Mutations in a minibinder against a DUF1493 family protein

The target is a DUF1493 family protein from Flavobacteriales.

Target sequence: MEKIGAKYSEVKNAILEVKILTANCCGIKYSKINLNKSFYQDFKVYELDWDSFLEEYEKKFNSNLYGLKYGRFFPEVEDQIINLKATPRIIFYKLLSLFDKKYKLELQKLNSRFKKDLGKLTVGDIVLSVLAKKFVERKNVKLVLTK

Starting binder sequence: MRHYPFLSPAEVAFADRLAERELRELLRKKGIPPGSPEGRYYRALVEIVFAGQMAARHERRERAAA

In silico complex, binder last:
């Protein structure tokens, strides 16, 4: 497990700056942003917001998140297309199920959509990455406060 | 852009460049020629995906401002 040393003031500043960046780039109310919130699972961030976030991240911290693979944490465009194609049938079978119970089974089959086990990328992961000056995940590092 | 009057021309251009990048990668991965009928079909789908992302961003920003 890699150790990251930082002063308390540096940690507080990184938290503040990452929360501001998240609010501005992703359109999230500042008060709803805390370290355990995930960009996709909690905030539903996709390419548009994330690429904007990465551009501003690089400017603000003079570093980048090299090694962060979008597809590990967010649905790819291809997966978004699969979900898009399924939507009209889901709506159609919801309407039909009001009249015939057999369509509830078909709706359950459609709602059993492509399962993809995405990792969680949290605000805390980004804060630690700021302090490490490279992309790190919280599970792989330990923060050690220095004087 | 009439569907998203709240977006500046620069924001629309950024979204268009990103959508084009994603489309090119998708077609390359699937082996689909960009000018083909199937390529134009995927272009339309990618445009719909990004229109949805723009609408969702706007909705979040409206809620955050309230």
């Amino acid at each position: 497990m890699e150790k990251i040393g930082a002063k308390y003031s540096e940690v507080k500043n990184a938290i503040l700056e990452v929360k501001i960046l998240t609010a501005n780039c992703c359109g999230i109310k500042y008060s709803k942003i805390n370290l355990n919130k995930s960009f996709y699972q909690d905030f539903k961030v996709y390419e548009l917001d994330w690429d904007s976030f990465l551009e501003e991240y690089e400017k603000k911290f003079n570093s980048n998140l090299y090694g962060l693979k979008y597809g590990r944490f967010f649905p790819e465009v291809e997966d978004q297309i699969i979900n898009l194609k399924a939507t009209p049938r889901i709506i159609f079978y919801k309407l039909l199920s009001l009249f015939d119970k057999k369509y509830k089974l078909e709706l359950q089959k459609l709602n059993s959509r492509f399962k993809k086990d995405l990792g969680k990328l949290t605000v805390g992961d980004i804060v630690l990455s700021v302090l490490a000056k490279k992309f790190v995940e919280r599970k792989n590092v330990k923060l050690v406060l220095t004087k | 852009m009439r569907h998203y009057p709240f977006l500046s021309p620069a924001e629309v251009a950024f979204a268009d460049r990103l959508a084009e990048r994603e489309l090119r990668e998708l077609l390359r991965k699937k082996g689909i020629p960009p000018g083909s009928p199937e390529g134009r079909y995927y272009r339309a789908l990618v445009e719909i995906v990004f229109a949805g992302q723009m609408a969702a961003r706007h909705e979040r920003r409206e809620r955050a401002a309230a």

All structures and binding effects described here are computed, not measured.

1. Per the model, p.Leu18His with p.Arg57Leu probably leaves the binder's affinity about unchanged. In helix 1, His18 keeps contact with target Glu47 but not Asp51. In helix 2, Leu57 gives up a salt bridge to target Asp49 and a hydrogen bond to the Leu48 backbone; new packing against target Cys26 may compensate. The starting design stays.

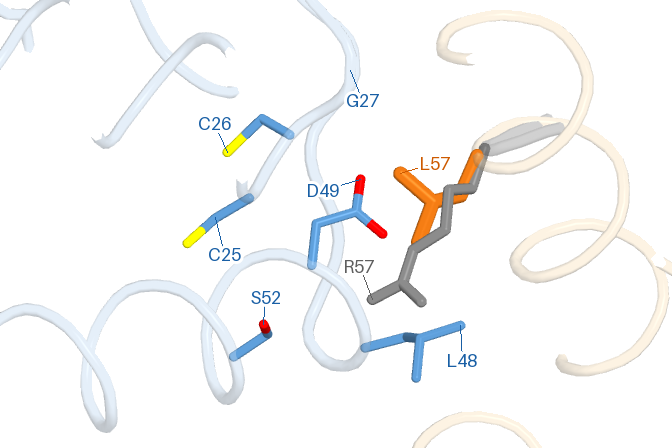
p.Arg57Leu near target Cys26, Leu48 and Asp49, with the old side chain gray, the new one orange and target residues blue. These views use one predicted model apiece and draw its polar contacts as dashes; a bond that most other predictions lack is treated as absent in the text.

2. With p.Arg60Asp, the binder is predicted to hold the target more loosely. Arg60 pairs with target Asp49 and hydrogen-bonds to the Cys26 backbone. Aspartate would plausibly repel that acid, though the variant cannot be placed reliably. Arg60 stays.

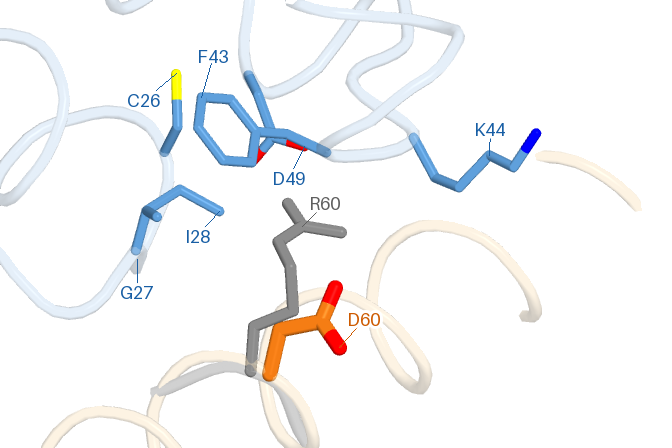
p.Arg60Asp laid onto the earlier design's pose, near target Cys26 and Asp49.

3. The variant combining p.Arg57Phe, p.Arg60Thr, p.Arg61Tyr and p.Ala64Tyr is expected to bind far less avidly than the starting design. It removes both of helix 2's salt bridges to target Asp49, a possible cause, but has no dependable pose to confirm this. All four mutations are dropped.

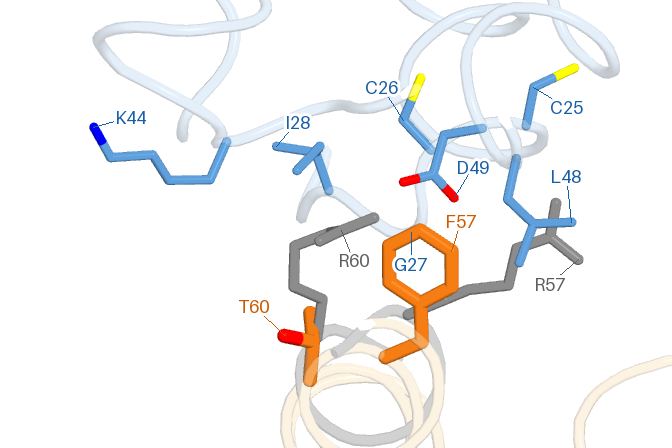
p.Arg57Phe and p.Arg60Thr laid onto the earlier design's pose, near target Cys26, Leu48 and Asp49.

4. For this binder, p.Ala15Asp is predicted to hinder binding. Ala15 only grazes target Leu48, whereas aspartate presses a charge against that hydrophobic side chain, probably at a cost in desolvation. Binder Phe14 also loses target Leu48, and binder Arg57 its salt bridge. Alanine stays.

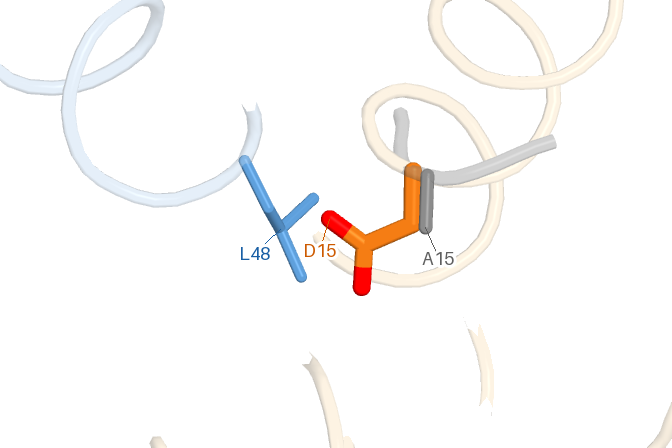
p.Ala15Asp beside target Leu48.

5. Next to the starting design, the variant with p.Leu18Ile and p.Arg61Lys binds better in the model. Ile18 trades target Glu47 for Leu48 while keeping Asp51, and Lys61 settles against target Gly27, which arginine only brushes. Binder Ala15 and Phe50 also gain contact with target Leu48, so better burial of that leucine may contribute, although neither mutation is isolated. This becomes the best design so far.

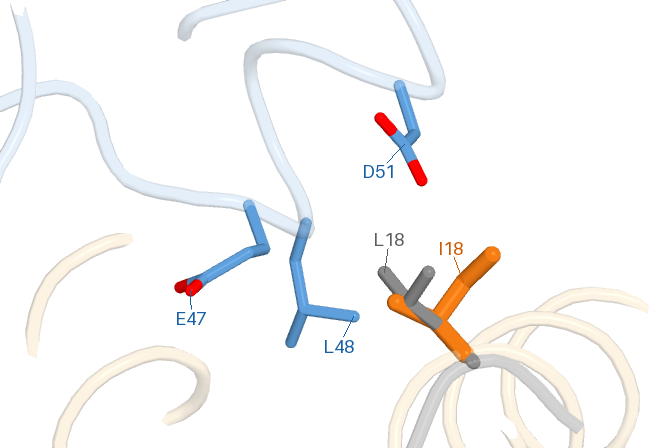
p.Leu18Ile beside target Glu47, Leu48 and Asp51.

6. With p.Phe14Leu, p.Lys30Arg, p.Gln53Asn and p.Arg57Gln on the binder, computed affinity falls sharply relative to the best design so far. No reliable pose emerges. Gln53 hydrogen-bonds to target Glu47, Gln80 and the Leu48 backbone, which the shorter asparagine may not reach, but any of the four mutations could be responsible. None is kept.

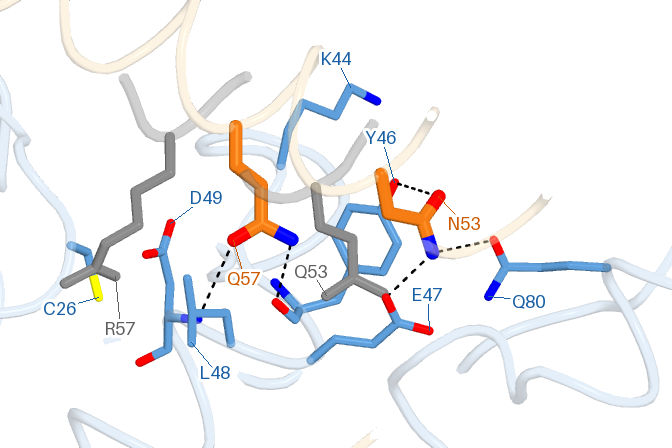
p.Gln53Asn and p.Arg57Gln near target Glu47, Leu48, Asp49 and Gln80.

7. Per the model, p.Val49Met probably lowers affinity greatly. Val49, in helix 2, rests against target Gln80 and Ile81. The longer methionine may not fit against that helix, though the variant's placement is too uncertain to tell. Valine stays.

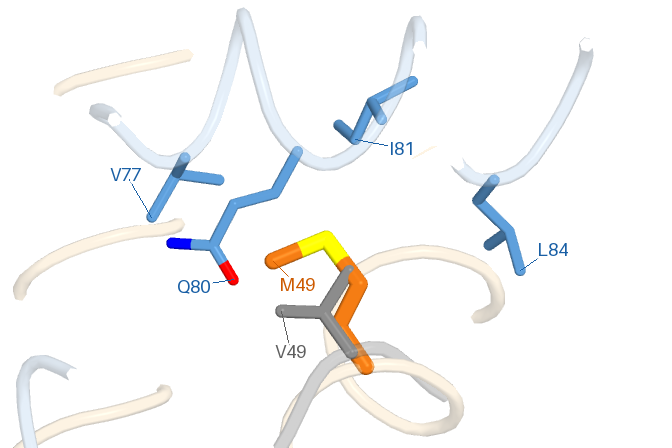
p.Val49Met near target Val77, Gln80, Ile81 and Leu84.

8. With p.Ala56Arg, the binder is predicted to hold the target more tightly. Ala56 has no lasting contact, and arginine only skims target Tyr46, while binder Gln53 gains a hydrogen bond to the backbone of target Glu47. The benefit may be indirect, or reflect added positive charge near an acidic surface. The mutation is carried forward.

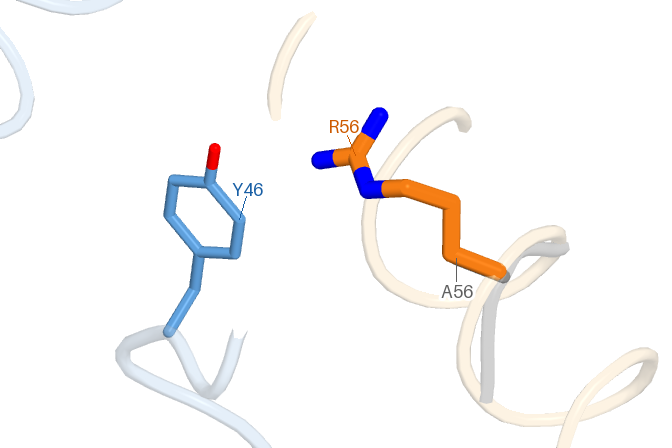
p.Ala56Arg beside target Tyr46.

9. The p.Ile48Arg variant is expected to bind about as well as the best design so far. Both side chains lie against target Leu84, suggesting that arginine's aliphatic stem can stand in for isoleucine. The binder keeps Ile48.

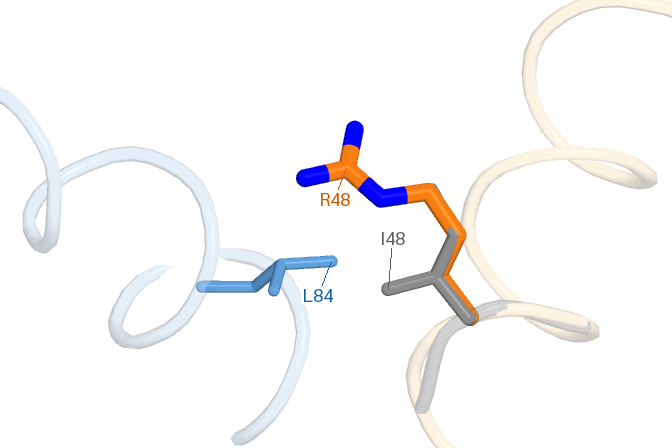
p.Ile48Arg beside target Leu84.

10. For this binder, combining p.Phe14Lys, p.Ile18Leu, p.Glu22Arg and p.His58Glu hinders predicted binding. Lys14 forms salt bridges with target Asp51 and Glu55, and binder Arg22 with target Glu47. However, the binder loses Phe14's packing, Arg21's bridge to target Asp51, and Phe50's contacts with target Glu47 and Val77. Binder Leu18 keeps isoleucine's partners, and position 58 remains out of contact. The losses may outweigh the new charge pairs, and the set is dropped.

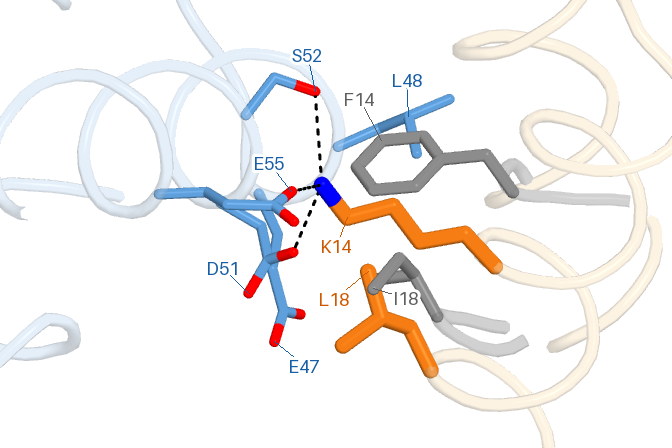
p.Phe14Lys and p.Ile18Leu near target Leu48, Asp51 and Glu55.

11. Next to the best design so far, the variant with p.Leu45Ile and p.Met54Phe binds far worse in the model. Ile45 keeps target Ile81 and adds Leu84 and Lys85, while binder Phe54 meets target Leu48 as methionine does. These contacts do not explain the drop, and neither mutation is kept.

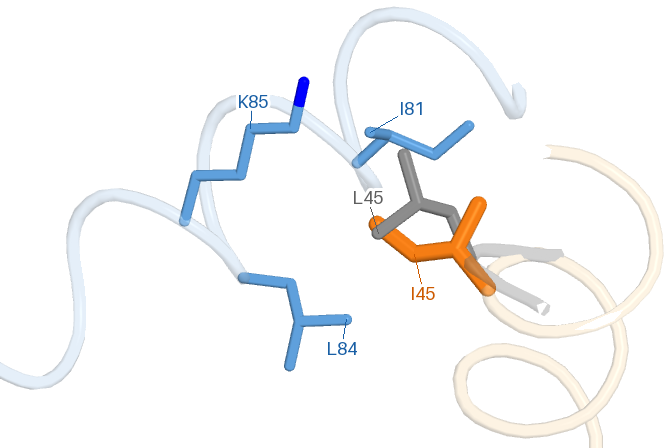
p.Leu45Ile beside target Ile81, Leu84 and Lys85.

12. With p.Pro9Asp and p.Glu22Gln on the binder, computed affinity decreases. Position 9 makes no stable contact either way. Gln22 still lies against target Glu47 and Val77, without glutamate's like charge near target Glu47 and Glu76, but binder Gln53 loses its bond to the target's Glu47 backbone. The pair is set aside.

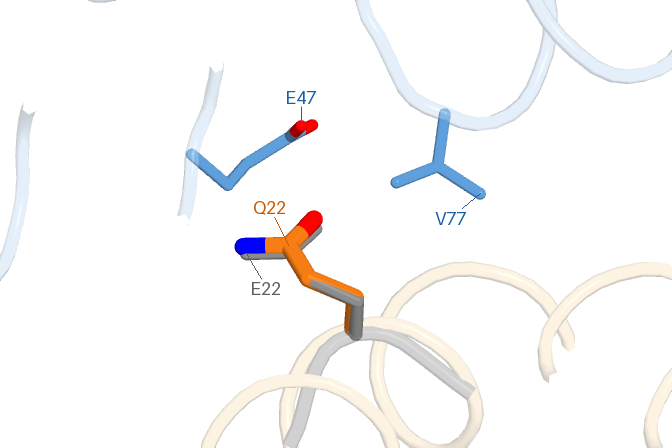
p.Glu22Gln beside target Glu47 and Val77.

13. Per the model, p.Glu22Gln alone probably lowers affinity. Gln22 here keeps target Val77 but loses Glu47. Removing an apparent repulsion thus fails to help in either design, for reasons the contacts leave unclear. Binder Glu22 stays.

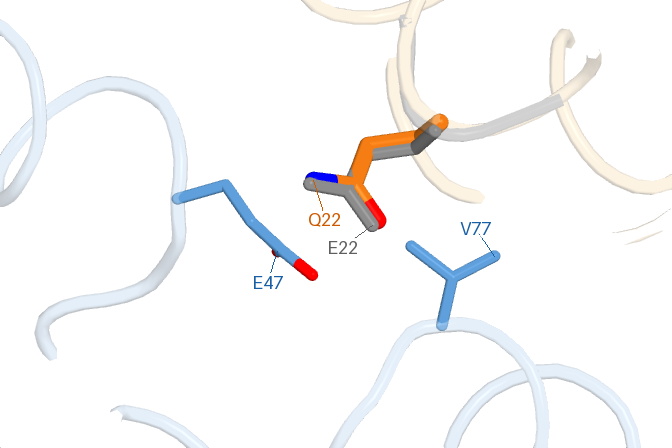
p.Glu22Gln with target Glu47 and Val77.

14. With p.Phe14His, p.Glu25Leu, p.Met54Ala and p.Arg57Leu, the binder is predicted to hold the target more tightly. His14 keeps target Leu48 and exchanges phenylalanine's broader packing for a hydrogen bond to target Asp51. Binder Ala54 largely withdraws from target Leu48, and position 25 stays off the interface. Binder Leu57 lies against target Cys26 and Asp49, replacing a salt bridge and a backbone hydrogen bond. No single mutation can be credited, and p.Arg57Leu also appears in design 1 without a gain. All four are carried forward.

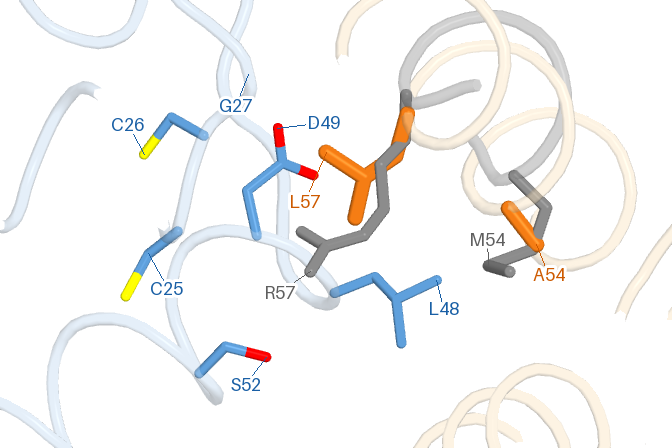
p.Arg57Leu and p.Met54Ala near target Cys26, Leu48 and Asp49.

15. The p.Lys61Tyr variant is expected to bind about as avidly as the best design so far. Tyrosine keeps lysine's contact with target Gly27 and adds hydrogen bonds to the target backbone at Asn24 and Cys25. These may merely replace bonds to water. Lysine stays.

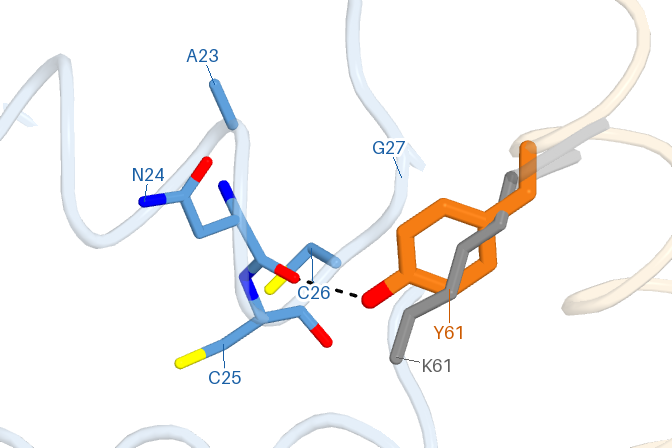
p.Lys61Tyr near target Asn24, Cys25 and Gly27.

16. For this binder, p.Leu57Phe is predicted to hinder binding. The ring keeps target Cys26 but trades Asp49 for Gly27, and binder His14 loses target Leu48. The extra bulk may shift how the binder sits. Leucine stays.

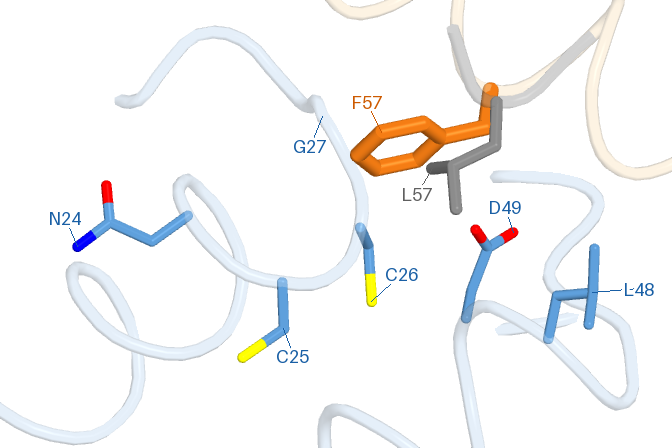
p.Leu57Phe near target Cys26, Gly27 and Asp49.

17. Next to the best design so far, the p.Ile48Val variant binds about equally well in the model. The smaller valine still reaches target Leu84, again suggesting a tolerant position. The mutation is not adopted.

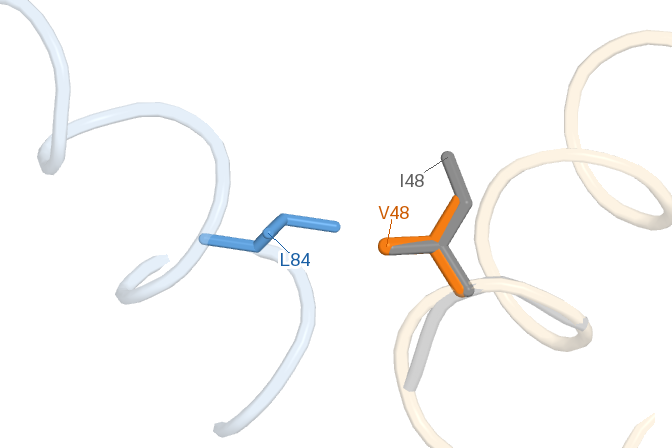
p.Ile48Val beside target Leu84.

18. With p.Ala15Val on the binder, computed affinity roughly matches the best design so far. Both residues contact target Leu48, which gains binder Leu57 as a partner but loses binder Ile18, perhaps an even exchange. Alanine stays.

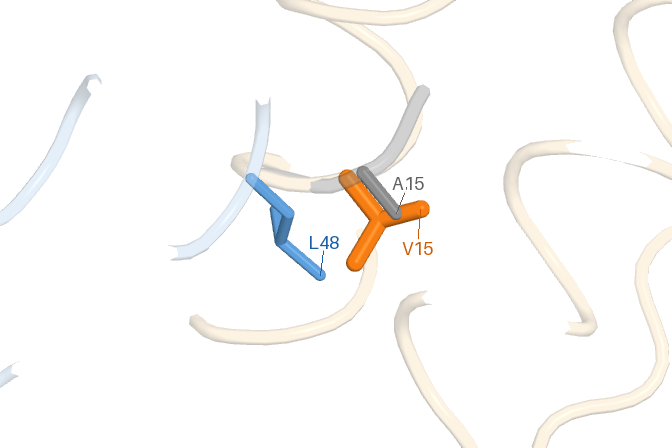
p.Ala15Val beside target Leu48.

The best design overall is design 14, predicted to bind far better than the start, with a confidently modelled interface. It carries p.Phe14His, p.Leu18Ile, p.Glu25Leu, p.Met54Ala, p.Ala56Arg, p.Arg57Leu and p.Arg61Lys.

Final binder sequence: MRHYPFLSPAEVAHADRIAERELRLLLRKKGIPPGSPEGRYYRALVEIVFAGQAARLHERKERAAA

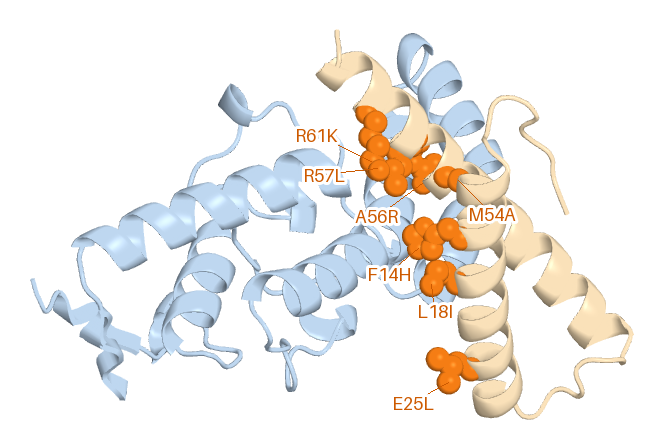
The final complex, target pale blue and binder pale orange, with side chains that differ from the start as orange spheres.

The predictions favor a binder that covers target Leu48 with uncharged side chains and meets nearby acids with polar or basic ones. In helix 1, this means His14, Ile18 and a small nonpolar residue at 15. In helix 2, it means Arg60 for target Asp49, Arg56 near target Tyr46, compact Val49 against target Gln80, and leucine over phenylalanine at 57. Binder Gln53 supplies a hydrogen-bond network, while salt bridges join binder Arg17 and Arg21 to target Asp51, and binder Lys29 and Lys30 to target Glu78, although none of these is tested alone. Binder positions 48 and 61 accept some variety.

The predictions disfavor aspartate at binder positions 15 and 60, methionine at 49, glutamine in place of Glu22, and Ile45 combined with Phe54. Added salt bridges or hydrogen bonds do not by themselves ensure higher predicted affinity.